A binder for this site on an EndoU domain-containing protein from Enterobacterales has to reconcile different kinds of chemistry. The target's strands display isoleucine, valine and phenylalanine side chains, which shed water readily, while close by lie an arginine, an aspartate and several amides, which need polar partners if they are covered. The binder facing this mixed surface is a nanobody of 114 residues.

Target sequence: MLLTSKSPHPSQVWSTDKVVHAVGDIATAPDTQWFAQTGTGGVYTSKGKPANWVSYETRDGVRTRVVYQPATGKIVIAFPDNGPMPSSYKNIK

Starting nanobody: QVQLVETGGGLVQPGGSLRLSCTASGFTFSENVMTWYRQAPGKQRELVAVINSSGSNTNYTDSVRGRFTISRDNTKNMVYLQMNSLKPEDTAVYYCNVPESDSWGQGTQVTVSS

Here is the predicted structure of the unmutated complex.
Amino acid sequence: MLLTSKSPHPSQVWSTDKVVHAVGDIATAPDTQWFAQTGTGGVYTSKGKPANWVSYETRDGVRTRVVYQPATGKIVIAFPDNGPMPSSYKNIK
Amino acid sequence: QVQLVETGGGLVQPGGSLRLSCTASGFTFSENVMTWYRQAPGKQRELVAVINSSGSNTNYTDSVRGRFTISRDNTKNMVYLQMNSLKPEDTAVYYCNVPESDSWGQGTQVTVSS
């Protein structure tokens, strides 16, 4: 997982352990709001490829983009991201 | 078709600099997260740097933080990796990648050797 030096803490970079912990919390929390990046909200796309789900969640003041594949249980990428979520992403209930 | 073409690799002495470029086509570049990965012989690919779609947020693996800079030019569909203070352990094939669509370039070799 990628680390960033964009911690609000003036003395420190976010460690790999801190990023992994935050992402793990986001990926397992029952109230995480997921959006379909690929497909229409299922585990697979209509072409049978693992679907990507994306969330933007904040932990300890750091907003993180997490892209997750439910079919494989893998995090595709996760990193701090304050950019707007694309409006084309659809809620997954 | 997504196409990603990396250029700018080469042989450089320790402490030297290189600038990698990635030309992208076949997708809406300005809407996509872009990354650089590297793979040294006998090792798994590792994520080096990431940049969000607008270029406002960047992140790095610890071993390159402060030495490497990822940037993008959405008007030219280009991603860059400025690599300063190069070390022998930076020797690898470097790939630009669209991680969220699993799209890869062919890579460019960077060799840091005295």
């Amino acid at each position: 997982m990628l680390l960033t030096s964009k911690s609000p803490h003036p003395s420190q970079v976010w460690s790999t352990d801190k990023v992994v912990h935050a992402v793990g919390d986001i990926a397992t929390a029952p109230d995480t709001q997921w959006f379909a990046q690929t497909g229409t909200g299922g585990v697979y796309t209509s072409k049978g490829k693992p679907a990507n789900w994306v969330s933007y969640e904040t932990r300890d003041g750091v907003r993180t983009r997490v892209v997750y594949q439910p079919a494989t249980g893998k995090i595709v990428i996760a990193f701090p991201d304050n950019g707007p979520m694309p409006s084309s992403y659809k809620n997954i209930k | 078709q997504v196409q990603l073409v990396e250029t700018g690799g080469g042989l450089v002495q320790p402490g030297g600099s290189l600038r990698l470029s990635c030309t992208a086509s076949g997708f809406t570049f300005s809407e996509n997260v872009m990354t650089w990965y590297r793979q040294a012989p006998g090792k798994q690919r590792e994520l080096v740097a990431v940049i969000n779609s607008s270029g406002s947020n960047t992140n790095y693996t610890d071993s390159v933080r402060g030495r490497f800079t990822i940037s993008r030019d959405n008007t030219k569909n280009m991603v860059y990796l400025q690599m300063n203070s190069l070390k022998p352990e930076d020797t690898a094939v470097y790939y630009c990648n669209v991680p969220e669509s699993d799209s890869w370039g062919q890579g460019t070799q960077v060799t840091v050797s005295s």

Every structure here is computed, and every outcome rests on a predicted assessment of the interface rather than a measured affinity. Residues are numbered sequentially along each chain, not by an antibody scheme.

In the starting model, the nanobody's CDR1 residue Val33 lies against target Arg65 and Phe79. In CDR2, Val50 meets target Leu2, Ile77 and Phe79, while Asn52 and Asn57 hydrogen-bond to the target's Asp81 and Asn82 backbone, respectively. In CDR3, Pro99 rests on target Ile77, and Glu100 forms a salt bridge with target Arg65. Each trial modifies the best design so far, called the parent, and substitutions always refer to the nanobody.

## Trial 1: Positions 33 and 53

V33T/S53L is predicted to bind far better than the parent. In CDR2, Ser53 has no steady partner, whereas leucine reaches target Pro86. In CDR1, threonine keeps Val33's contact with target Phe79 but gives up the one with Arg65. The pose shifts, and the binder's Val50 leaves target Ile77.

Covering a proline ring with an aliphatic side chain is a plausible source of the gain, although the two substitutions cannot be separated here. Both are carried forward.

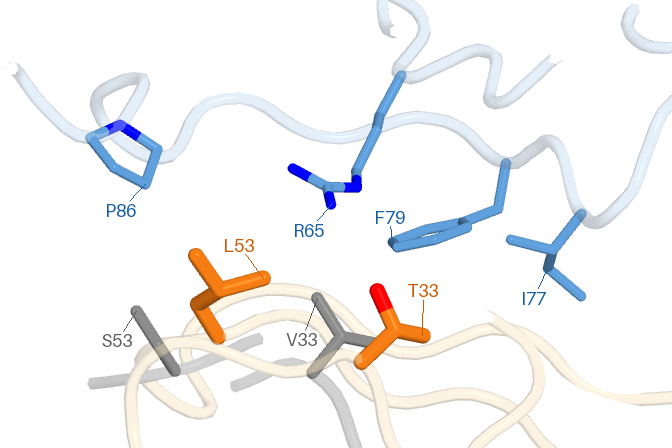
V33T/S53L near target Arg65, Ile77, Phe79 and Pro86, with old side chains in gray, new ones in orange and target residues in blue. Only one of the repeated predictions is pictured each time, with dashes for its possible hydrogen bonds; the description keeps to bonds found in a majority of the models.

## Trial 2: Positions 52 and 57

When N52L/N57S is modeled, the complex is greatly destabilized. Leucine at CDR2 position 52 still touches target Phe79 and Asp81, but cannot reproduce asparagine's hydrogen bond to the aspartate. Ser57 lies against Phe79, losing Asn57's contact with Asp81 and its bond to the target's Asn82 backbone.

The shifted pose offers new hydrogen bonds, from binder Glu31 to target Tyr89 and from binder Thr33 to target Arg65, but these evidently do not compensate. Placing hydrocarbon against a carboxylate may account for part of the cost. The parent is retained.

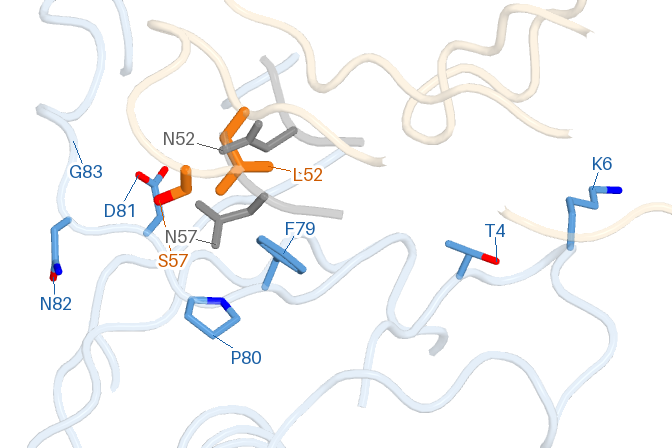
N52L/N57S with target residues including Phe79, Asp81 and Asn82.

## Trial 3: Positions 50 and 59

The binder with V50F/N59V should bind less avidly than the parent. Phenylalanine extends the reach of CDR2 position 50 from target Phe79 to Leu3 and Ile77 as well. Position 59 remains marginal, grazing target Phe79 and Pro80 as asparagine and Pro8 as valine.

As the pose moves, binder Asn52 loses its packing with target Asp81, and Glu100 its hydrogen bond to target Gln37. Binder Asn57 switches its bond from the target backbone at Asn82 to that at Pro80. The larger ring may win local contact at the expense of polar pairings elsewhere. Neither substitution is kept.

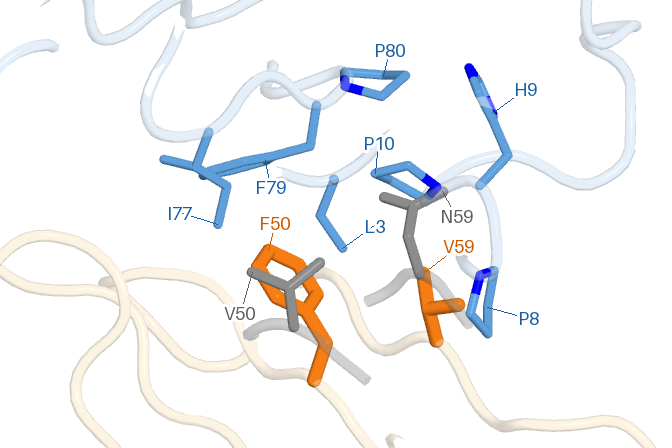
V50F/N59V with target residues including Leu3, Pro8, Ile77 and Phe79.

## Trial 4: Positions 31 and 57

With E31Q/N57S, predicted affinity improves. Glutamine removes a charge from CDR1, and in the adjusted pose it brushes target Gln37 and Pro86 where glutamate brushed Tyr89. Ser57 no longer lies against target Asp81, but its small hydroxyl-bearing side chain preserves the hydrogen bond to the Asn82 backbone.

These contacts do not clearly explain the gain or assign it to either substitution. Serine can evidently serve at position 57, however, which casts suspicion on N52L in trial 2. This variant becomes the parent.

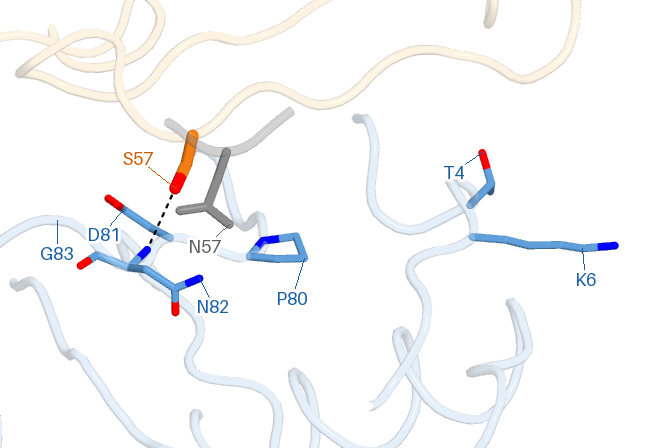
N57S with target residues including Asp81, Asn82 and Gly83.

## Trial 5: Position 56

The expected consequence of S56N is essentially unchanged binding. Ser56 in CDR2 only skims target Gly83, and asparagine adds an equally light touch on Asn82. The position seems too peripheral for the amide to find a useful partner, and the parent keeps serine.

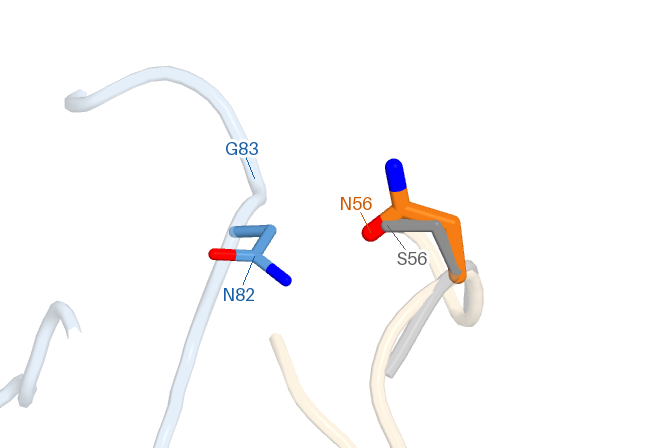
S56N beside target Asn82 and Gly83.

## Trial 6: Position 57

S57Y fares far worse than the parent in the prediction. Tyrosine settles against target Phe79 and Pro80, forfeiting serine's hydrogen bond to the Asn82 backbone. The pose changes, so that binder Gln31 bonds to target Ser88 and Leu53 meets target Arg65, while Asn59 loses its contact with target Pro80.

Serine and tyrosine both carry a hydroxyl, but tyrosine holds it much farther from the main chain. A compact polar residue probably fits this stretch of target backbone better. Ser57 stays.

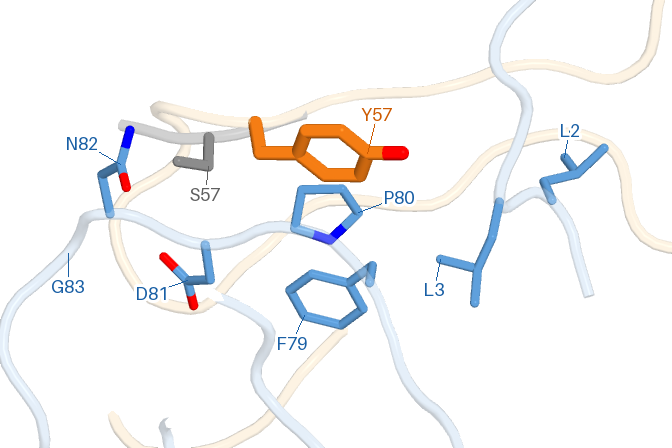
S57Y with target residues including Phe79, Pro80 and Asn82.

## Trial 7: Positions 53 and 100

Modeling L53S/E100D gives a greatly destabilized complex, with no reliable placement of the nanobody. In the parent, Leu53 covers target Pro86, and Glu100 does several jobs. Its side chain pairs with target Arg65, hydrogen-bonds to Gln37 and lies along Val67, while its backbone bonds to the target's Asn52.

Aspartate keeps the charge but is shorter by a methylene, which may put those side-chain partners out of reach. Serine also withdraws leucine's nonpolar surface, so either change could be responsible. Both are discarded.

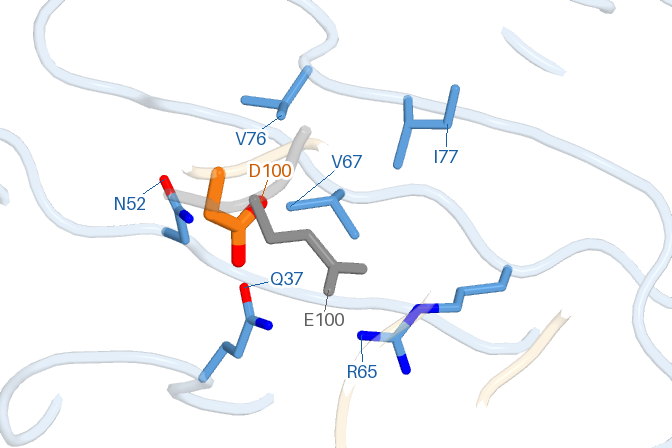
E100D, laid onto the parent's pose, with target residues including Gln37, Asn52, Arg65 and Val67.

## Trial 8: Positions 99 and 100

A nanobody carrying P99D/E100D should bind far less avidly than the parent. The model finds no dependable pose, so only the original contacts can guide interpretation. Pro99 offers a rigid, nonpolar ring to target Ile77; aspartate would put a charge there and loosen CDR3. The accompanying shortening of Glu100 may strain its salt bridge to target Arg65. The parent stands.

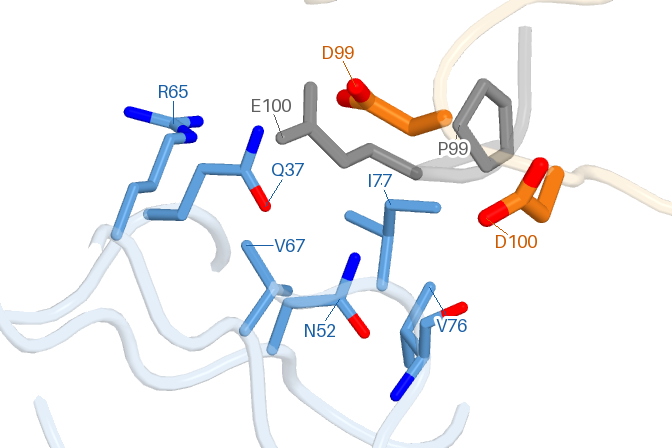
P99D/E100D, laid onto the parent's pose, with target residues including Gln37, Arg65 and Ile77.

## Trial 9: Positions 35 and 99

For T35S/P99R, predicted affinity falls steeply, and the binding orientation is uncertain. Thr35 in CDR1 makes only glancing contact with target Ile77, whereas Pro99 sits directly against it. Serine removes just a methyl group, but arginine introduces length, flexibility and charge.

With the previous trial, this suggests that the surface at Ile77 disfavors charge of either sign, though neither trial changes proline alone. The variant is set aside.

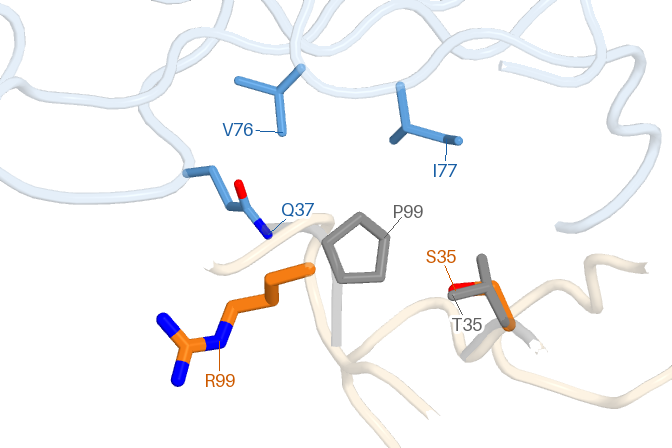
T35S/P99R, laid onto the parent's pose, with target Gln37, Val76 and Ile77.

## Trial 10: Positions 31 and 100

Q31H/E100G is expected to weaken binding greatly. Histidine, like Gln31, stays at the margin, lightly touching target Gln37, Arg65, Ser88 and Tyr89. Glycine loses Glu100's salt bridge, hydrogen bonds and packing, leaving faint contact with target Asn52 and Val76.

The nanobody shifts, bringing its framework Leu47 and CDR2 Asn59 against target Trp14. Loss of the glutamate's network is the likelier cause of the decline, and the parent is unchanged.

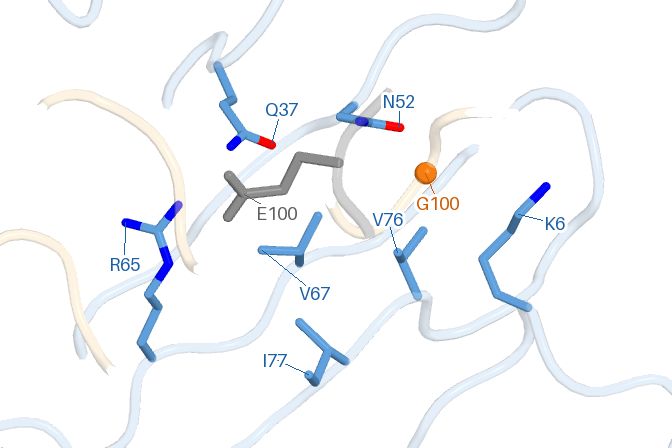
E100G with target residues including Gln37, Asn52, Arg65 and Val76.

## Trial 11: Positions 32 and 100

N32Y/E100H comes out far worse than the parent in the calculation, which yields no trustworthy pose. Asn32 in CDR1 only grazes target Gln37, and tyrosine would demand more room there. Histidine can form hydrogen bonds, but lacks the negative charge with which Glu100 answers target Arg65. Either could disturb this polar cluster, and neither is adopted.

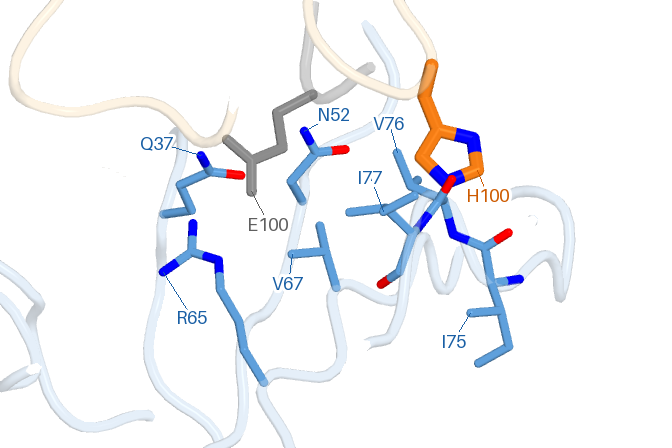
E100H, laid onto the parent's pose, with target residues including Gln37, Arg65 and Val67.

## Trial 12: Position 53

When L53E is modeled, the complex loses much of its stability. Glutamate keeps leucine's contact with target Pro86 and adds a salt bridge to Arg65 and a hydrogen bond to Tyr89, but it also comes close to the like charge of target Asp81. In the altered pose, binder Leu47 and Val50 meet target Trp14, and Asn59 leaves target Pro80.

Repulsion and the cost of stripping water from a carboxylate probably outweigh the new bonds. A salt bridge has to be judged along with its surroundings. Leu53 is retained.

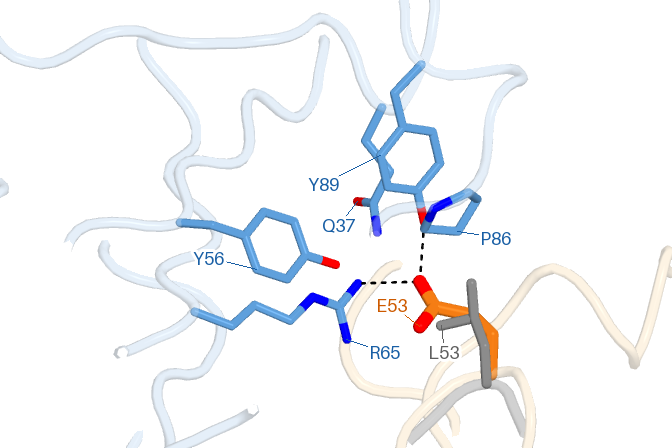
L53E with target residues including Arg65, Pro86 and Tyr89.

## Trial 13: Position 50

The V50M variant should bind less avidly than the parent. Methionine touches target Phe79 just as valine does and gains no further partner, while the pose shifts and binder Asn59 parts from target Pro80. Together with the phenylalanine of trial 3, this suggests that extra size at position 50 displaces the nanobody. Valine remains.

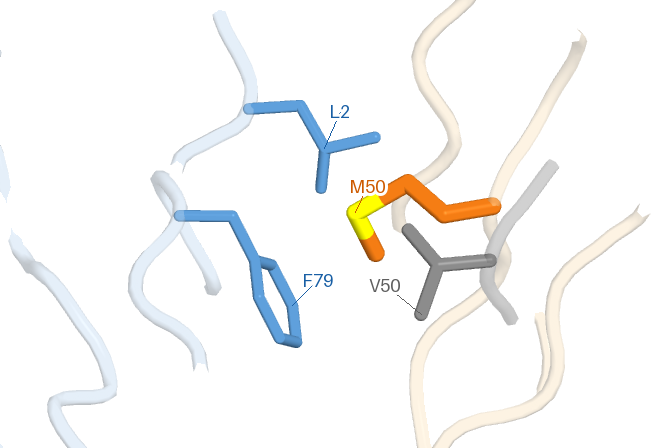
V50M beside target Leu2 and Phe79.

## Trial 14: Positions 33 and 53

With T33S/L53F, computed affinity drops sharply, and no well-defined pose emerges. Serine lacks the methyl group that may help Thr33 fit against target Phe79. Phenylalanine is nonpolar like Leu53, but its broad, rigid ring may not fit beside target Pro86. The individual effects are unresolved, and the pair is dropped.

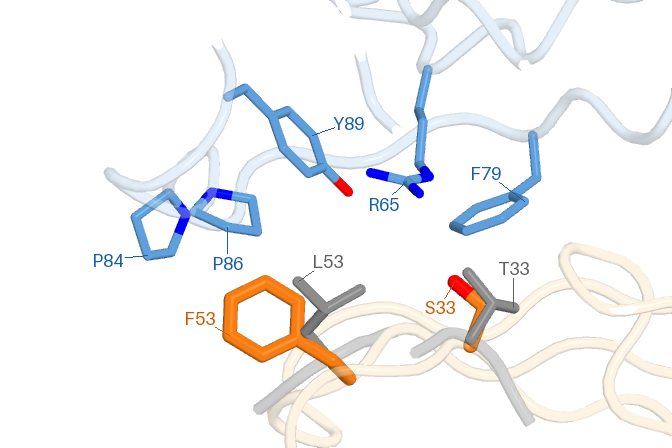
T33S/L53F with target residues including Arg65, Phe79 and Pro86.

## Trial 15: Position 59

The predicted consequence of N59V is stronger binding. In the parent, Asn59 touches target Pro80 and hydrogen-bonds to its backbone. Valine gives up these interactions and rests against target Phe79, while binder Val50 regains contact with Ile77.

A more continuous nonpolar cover over the strand appears to be worth more than the lost bond. The result also points to V50F as the likely liability in trial 3, although the parent differed there. N59V is carried forward.

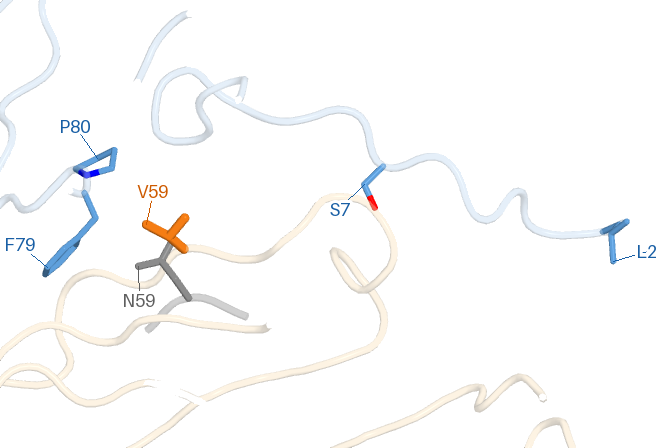
N59V with target Leu2, Ser7, Phe79 and Pro80.

## Trial 16: Positions 35 and 100

T35Y/E100T is predicted to be far worse than the parent, and the nanobody cannot be positioned with confidence. Tyrosine may crowd the place where Thr35 skims target Ile77. Threonine at position 100 has neither glutamate's charge for target Arg65 nor its reach toward Gln37. The parent is kept.

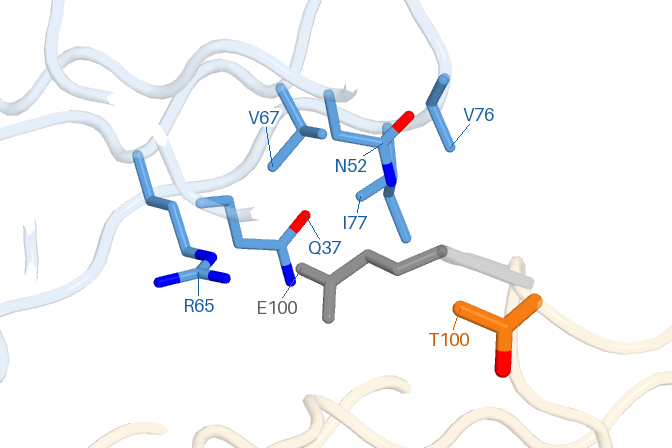
E100T, laid onto the parent's pose, with target residues including Gln37, Arg65 and Val67.

## What the predictions favor

The best design is that of trial 15, carrying E31Q/V33T/S53L/N57S/N59V. Its interface is modeled with confidence, and it is predicted to bind far better than the starting nanobody.

Final nanobody: QVQLVETGGGLVQPGGSLRLSCTASGFTFSQNTMTWYRQAPGKQRELVAVINLSGSSTVYTDSVRGRFTISRDNTKNMVYLQMNSLKPEDTAVYYCNVPESDSWGQGTQVTVSS

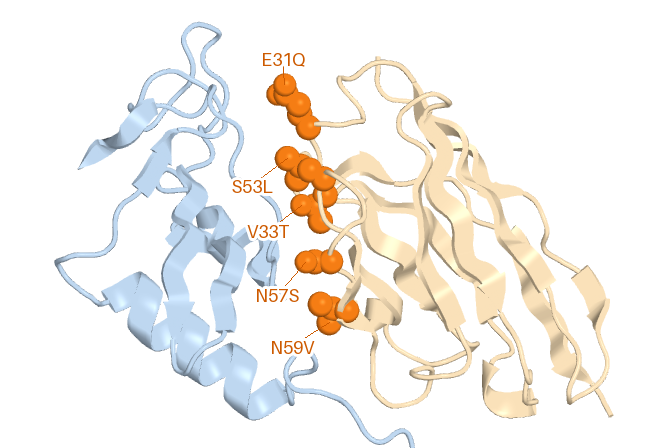
The whole final complex, with the target in pale blue, the binder in pale orange and side chains that differ from the start as orange spheres.

The predictions favor compact side chains over the target's hydrophobic strand. The binder's Thr33, Val50 and Val59 gather around target Phe79, while Val50 and Pro99 cover Ile77. An aliphatic Leu53 extends this nonpolar contact to target Pro86.

Around that core, the models prefer polar groups of the appropriate length. Binder Asn52 supplies a hydrogen bond to target Asp81, and the small Ser57 another to the Asn82 backbone. Glu100 provides a long acidic side chain for target Arg65 and Gln37. Every variant replacing it fares far worse, although each also carries a second substitution. Binder positions 31 and 56 make only marginal contact.

The changes to avoid, on these predictions, are added bulk at position 50, a large aromatic at 57 and an acid at 53. Paired substitutions also argue, less directly, against charge at 99, a purely nonpolar residue at 52 and loss of the glutamate at 100. New contacts appear to help only when they leave the rest of this arrangement intact.